# Designing a minibinder against a PadR-family protein

The target is Transcription regulator PadR N-terminal domain-containing protein.

Target sequence: MDATQLVKGVLDLAVLAVLAESDGYGYDVVRRLRTAGLEEVGDASVYGTLRRLYAAGALSSYVVPSDEGPHRKYYGINAQGRTMLASQGKTWTEFAHTMESLLNTAKVAS

Starting binder sequence: SSKISRRLFRILIAVVTGGPREALEELRELLKIVEKKPDTPKARKAKAFLRELIKIAKQRMAQQ

Here is the predicted structure of the unmutated complex.
Amino acid sequence: MDATQLVKGVLDLAVLAVLAESDGYGYDVVRRLRTAGLEEVGDASVYGTLRRLYAAGALSSYVVPSDEGPHRKYYGINAQGRTMLASQGKTWTEFAHTMESLLNTAKVAS
Amino acid sequence: SSKISRRLFRILIAVVTGGPREALEELRELLKIVEKKPDTPKARKAKAFLRELIKIAKQRMAQQ
């Protein structure tokens, strides 16, 4: 597994997972990632990820009018996005399991 | 779902999005733990991976 590829895909995975729960607009996705414990996530990285996933065909978008400010562009995960989420989630799970086995036994074994 | 899995995920996100200093310290701590493990293929793969992440985090710090 190439570390660069895993690092590149981790934010994709996080954004897809958030949108799998419900559709969201850009700042809403940032807020939900931070509430989930990813407080270091940057706005620009999330917006760039949304654009990249949309261009890759993983997301649909639509505009919702707002009386209180500018119209909001919502993103929703589609079938291709759910396929990407499942594949990237499996890769992450395999890596995380490997690291867990090493880190857990270190603490117990000493 | 586990504490370790969430910690690892948070570290990777921090490397990507702008918290590389904190991520670097955590990565070095994890590498130190894995370096104490028997020299198995699994441990070698984990060490190589952690070293590459540290390199990426250092590169991102230099760009900020």

All structures and outcomes here are computed predictions, and none has been confirmed by experiment.

## The first helix and the loops

Round 1 makes the binder substitution Gly19→Leu, which is predicted to be neutral. This loop glycine only grazes the target's Glu40, whereas leucine rests against it. Elsewhere, the binder loses a hydrogen bond to target Glu100 and contact with target Ser45, perhaps offsetting the gain. The starting design remains the incumbent, the best design so far and the basis of the next round.

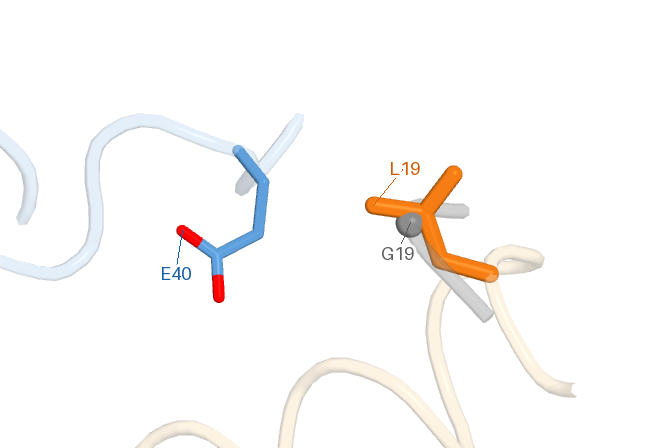
Gly19→Leu beside target Glu40, with the old side chain in gray, the new one in orange and the target in blue. The close-ups each come from a single predicted structure, whose polar contacts are dashed; the text goes by what most predictions agree on, which may be fewer bonds.

Round 2 combines Leu8→Pro with Lys37→Arg, and predicted affinity is far lower. In the incumbent, Leu8 on the first helix lies against target Trp92 and Met99, while loop residue Lys37 hydrogen-bonds to the backbone of target Leu102. The variant cannot be placed reliably on the target. Proline lacks a backbone NH and may disrupt the helix, although its effect is not separated from arginine's. Both substitutions are discarded.

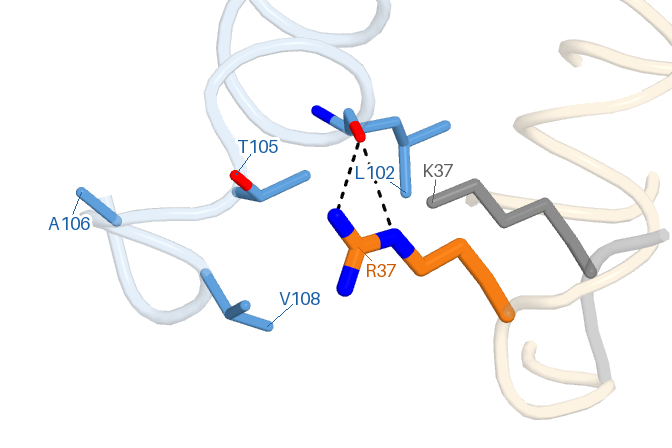
Lys37→Arg with target Leu102, Thr105, Ala106 and Val108.

In round 3, Val15→Ile outperforms the incumbent in silico. Valine, on the first helix, scarcely reaches target Val7, but isoleucine packs against it, so the extra carbon probably closes a hydrophobic gap. Among other shifts, binder Ser5 gains a hydrogen bond to target Glu100. Ile15 is carried forward.

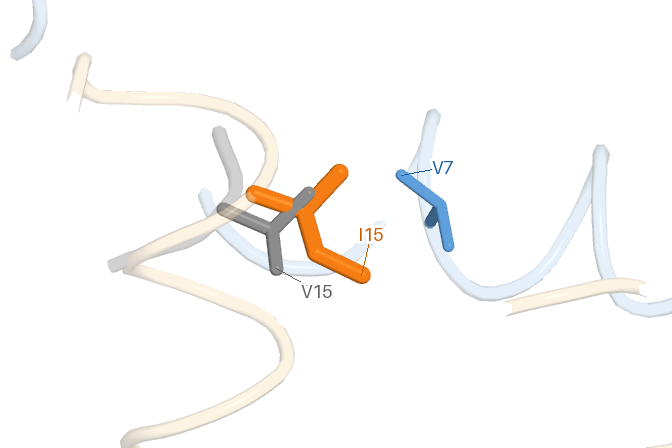
Val15→Ile beside target Val7.

Round 4 pairs Ile13→Leu with Ile15→Tyr, and the modelled interaction gets much weaker. Binder position 13 keeps target Leu11 and Leu38 but loses target Val10, while the tyrosine still meets target Val7. Leucine's different branching or tyrosine's bulk may fit this aliphatic surface poorly, but neither is tested alone. The incumbent stands.

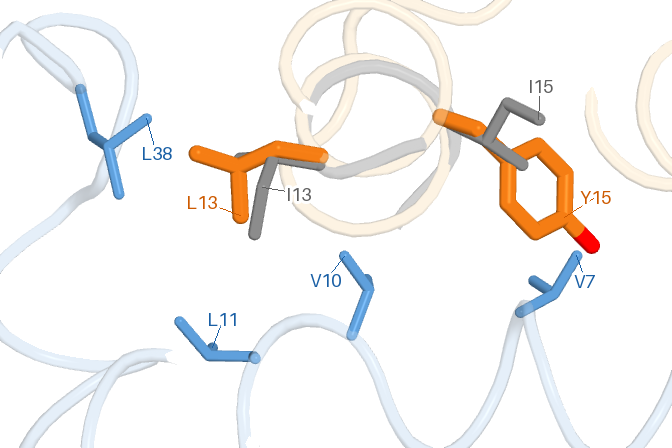
Ile13→Leu and Ile15→Tyr with target Val7, Val10, Leu11 and Leu38.

## The third helix and its neighbours

Round 5 introduces Phe9→Met and Leu53→Phe, a pair predicted to stabilize the complex. On the first helix, methionine keeps target Leu13, Leu38 and Trp92 but gives up target Val10 and Ala14. On the third, where leucine meets only target Ala3, phenylalanine also reaches target Leu6, Val7 and Phe95. The ring's wider hydrophobic coverage is a plausible explanation, but the credit belongs to the pair, and both enter the incumbent.

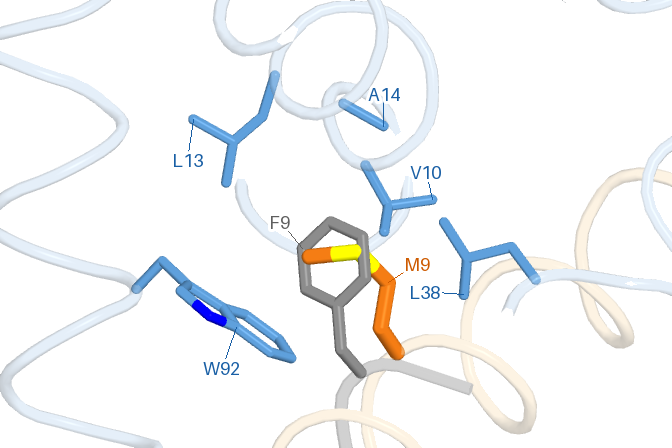
Phe9→Met with target Val10, Leu13, Ala14, Leu38 and Trp92.

In round 6, Lys42→Leu leaves predicted affinity about the same. This third-helix position stays against target Thr98 and Leu102 but loses its hydrogen bond to target Ser101. Binder Lys45 gains a salt bridge with target Glu94, which may compensate. Lys42 stays.

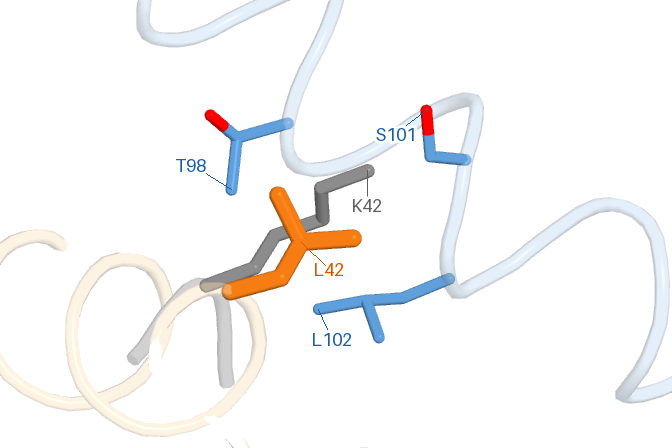
Lys42→Leu with target Thr98, Ser101 and Leu102.

Round 7 tries Phe49→Tyr, and the modelled interaction gets stronger. From the third helix, either ring contacts target Ala3, Leu6 and Phe95, but tyrosine trades target Asp2 for Met1. Binder Ser5 gains a hydrogen bond to target Trp92, while binder Lys42 loses its own to target Ser101. The new hydroxyl has no evident bonding partner, so the benefit may come from a small resettling of the interface. Tyr49 joins the incumbent.

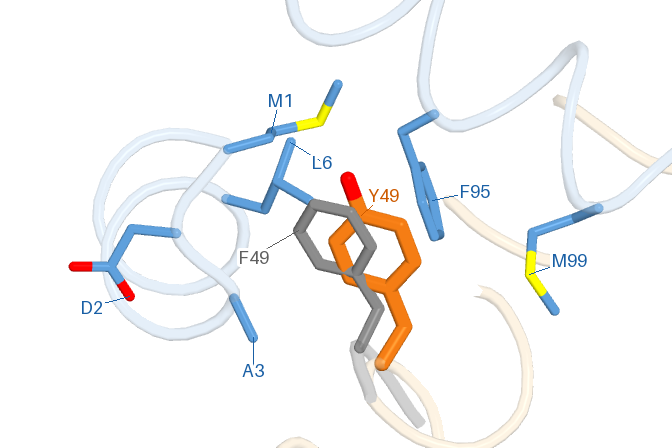
Phe49→Tyr with target Met1, Asp2, Ala3, Leu6, Phe95 and Met99.

Glu52→Gln, in round 8, is predicted to be neutral. Both side chains lean from the third helix onto target Ala3, suggesting that this contact does not need a negative charge. The incumbent keeps glutamate.

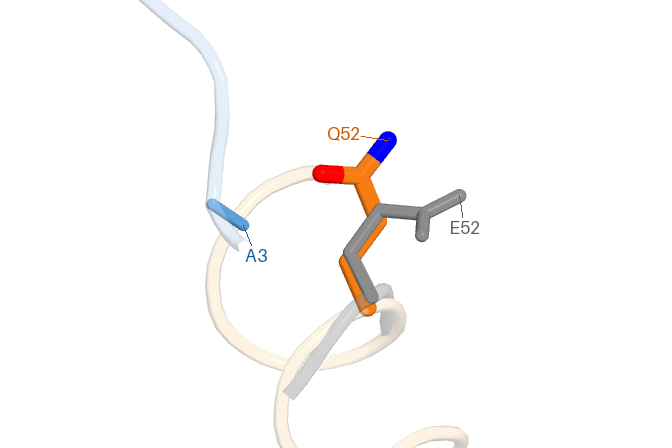
Glu52→Gln beside target Ala3.

Round 9 repeats Gly19→Leu on the present incumbent, and the two designs perform alike in silico. Neither loop residue now holds a consistent contact with the target. A salt bridge appears between binder Arg10 and target Glu40 without evident benefit, and Gly19 stays.

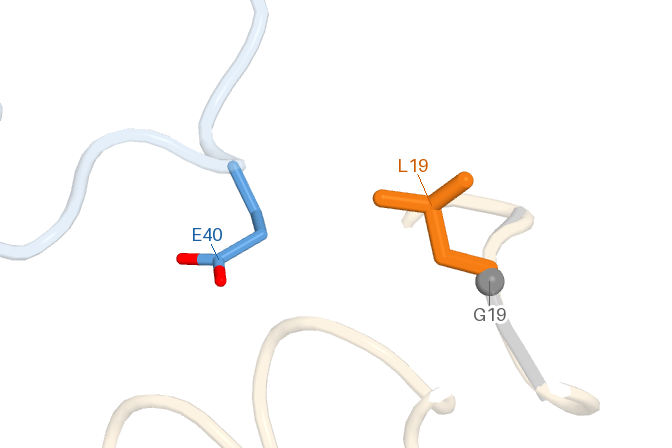
Gly19→Leu with target Glu40.

With Phe53→Asn in round 10, predicted affinity is far lower. Asparagine retains target Val7 but loses the ring's contacts with target Ala3, Leu6 and Phe95. A small polar amide presumably cannot cover this nonpolar patch. The result supports keeping Phe53, though it does not show how much phenylalanine gains over the original leucine.

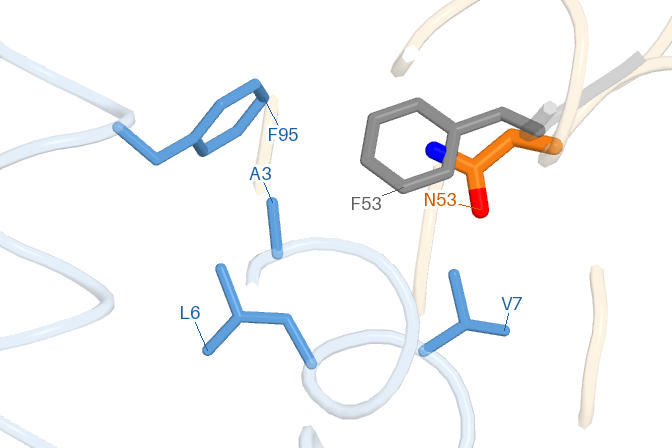
Phe53→Asn with target Ala3, Leu6, Val7 and Phe95.

Round 11 makes Ala46→Val, and the modelled interaction is essentially unchanged. Alanine on the third helix touches target Met99, and valine adds target Thr98 and Leu102. However, binder Ile13 and Val16 lose target Leu11, so the local gain may be paid for elsewhere. Valine is not adopted.

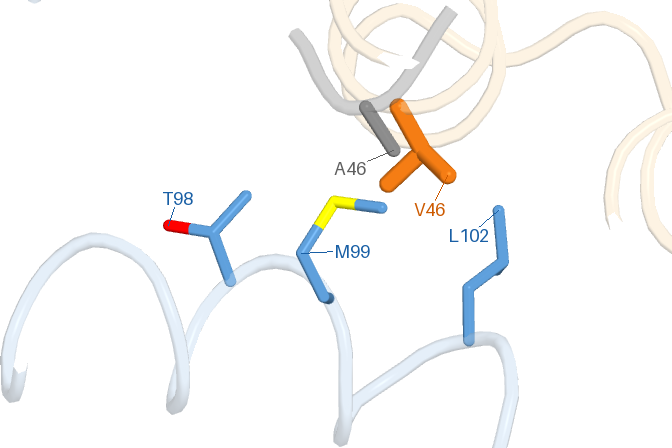
Ala46→Val with target Thr98, Met99 and Leu102.

## Around the target's Trp92

In round 12, Leu8→Met is predicted to be neutral. Methionine meets the same target residues as leucine, namely Trp92, Phe95 and Met99. The site seems to accept either of these similarly sized hydrophobic side chains, and Leu8 remains.

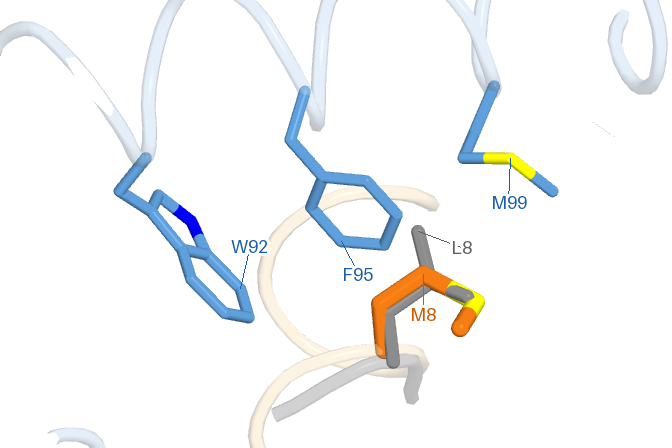
Leu8→Met with target Trp92, Phe95 and Met99.

Round 13 combines Leu8→Met with Met9→Val, and the design underperforms by a wide margin in silico. Valine still touches target Leu38 and Trp92, but binder Met8 no longer reaches target Met99. The binder also loses Ser5's hydrogen bond to target Trp92 and the packing of Ile13 and Val16 against target Leu11. Since Leu8→Met alone is tolerated, suspicion falls on valine, at least in this combination. Shorter than methionine or phenylalanine and branched near the backbone, it may seat the first helix poorly. Neither substitution is kept.

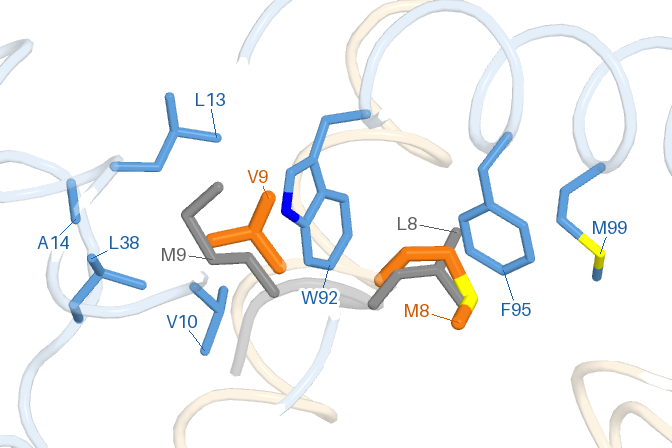
Met9→Val and Leu8→Met with target Val10, Leu13, Ala14, Leu38, Trp92, Phe95 and Met99.

## The edges of the interface

Round 14 tests Lys3→Pro, with little change in predicted affinity. Either residue only brushes target Ala109. Proline is often tolerated in a helix's opening turn, where its missing NH matters little, which may explain the contrast with round 2. The incumbent retains Lys3.

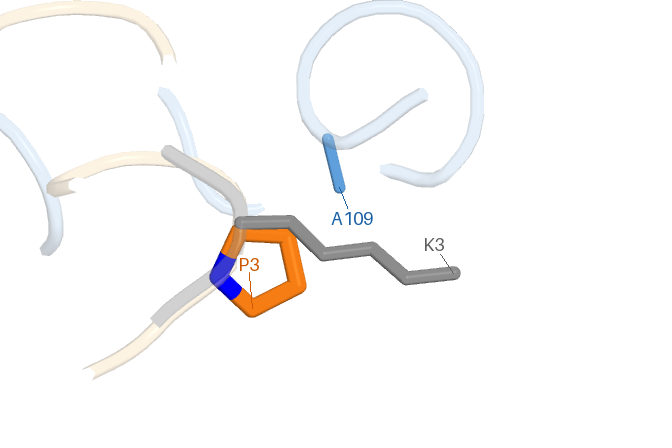
Lys3→Pro beside target Ala109.

In round 15, Thr17→Ile roughly matches the incumbent in silico. At the far end of the first helix, threonine skims target Leu11 and Ser45, whereas isoleucine settles against target Glu40 and Val41. Binder Val16 loses target Leu11 and binder Ile56 loses target Thr4, so packing seems merely to be redistributed. Thr17 stays.

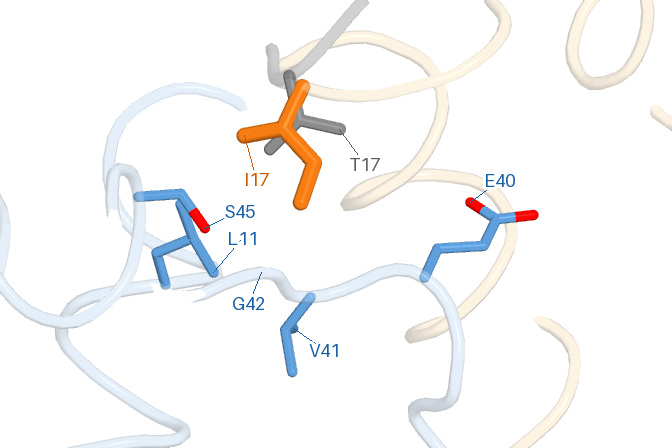
Thr17→Ile with target Leu11, Glu40, Val41, Gly42 and Ser45.

Round 16 makes Ile4→Arg, which is predicted to be deleterious. Near the start of the first helix, isoleucine lies against target Glu100, Leu103 and Asn104. Arginine still meets target Glu100 and Leu103 and now hydrogen-bonds to target Asn104. That bond probably does not repay the cost of confining a flexible, charged side chain where a compact hydrophobic one fits. Ile4 is retained.

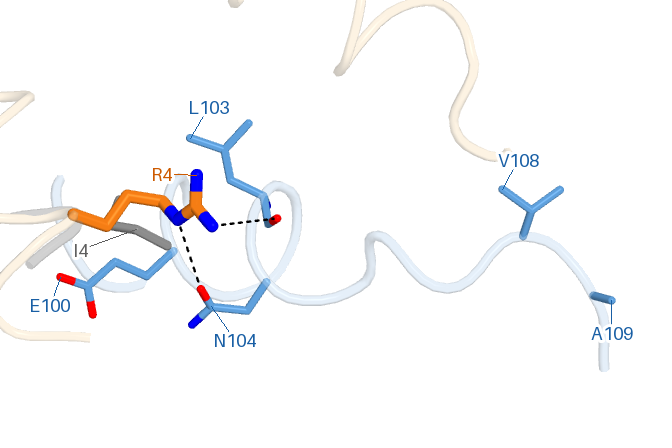
Ile4→Arg with target Glu100, Leu103, Asn104, Val108 and Ala109.

Round 17 joins Thr17→Ile with Glu22→Lys, and the predicted stability of the complex hardly moves. Isoleucine replaces threonine's glancing contacts with packing against target Val41 and Ser45. Position 22, on the binder's second helix, has no lasting target contact with either charge. Binder Arg10 gains a salt bridge to target Glu40, but binder Val16 again loses target Leu11, possibly cancelling the gains. The incumbent is unchanged.

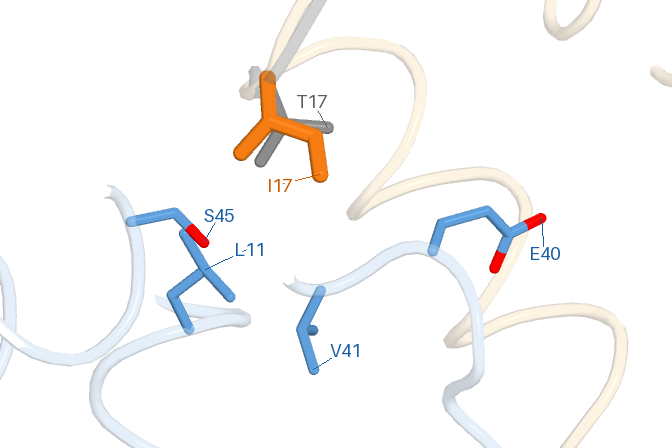
Thr17→Ile with target Leu11, Glu40, Val41 and Ser45.

## The interface as a whole

The best design is the incumbent from round 7, carrying Phe9→Met, Val15→Ile, Phe49→Tyr and Leu53→Phe. Its predicted affinity is far higher than that of the starting design, and its interface is modelled with confidence.

Final binder sequence: SSKISRRLMRILIAIVTGGPREALEELRELLKIVEKKPDTPKARKAKAYLREFIKIAKQRMAQQ

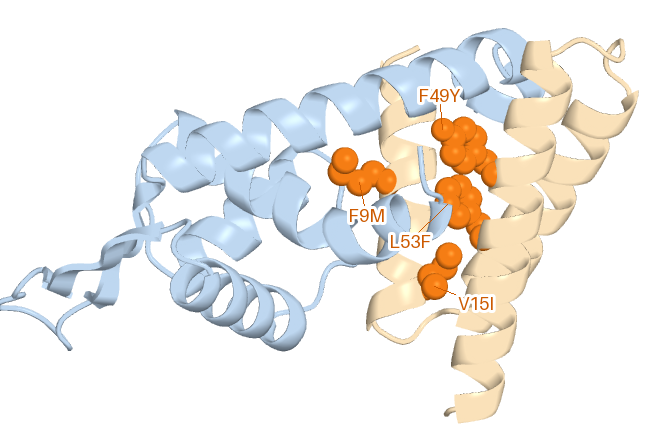
The whole final complex, with the target in pale blue, the binder in pale orange and the side chains that differ from the start as orange spheres.

The predictions favor hydrophobic coverage of the target's helical surfaces from Ala3 to Leu11 and from Trp92 to Leu103. On the binder's first helix, that means isoleucine at 4, leucine or methionine at 8, a long nonpolar side chain such as methionine at 9, and isoleucine at 15. Binder Leu12, Ile13 and Val16 complete this face, and Ser5 hydrogen-bonds to target Trp92. On the third helix, the predictions favor aromatic rings, Tyr49 and Phe53, over target Ala3, Leu6 and Phe95. Binder Leu30, Ile33, Val34 and Leu50 cover the patch formed by target Met99, Leu102 and Leu103, though no substitution tests them.

The models argue against arginine at binder position 4, asparagine at 53 and probably valine at 9. Proline at 8, leucine at 13 and tyrosine at 15 are also suspect, but each appears only in a paired substitution. Extra packing at binder positions 17, 19 and 46, or altered charge at 3, 22, 42 and 52, brings no clear predicted gain.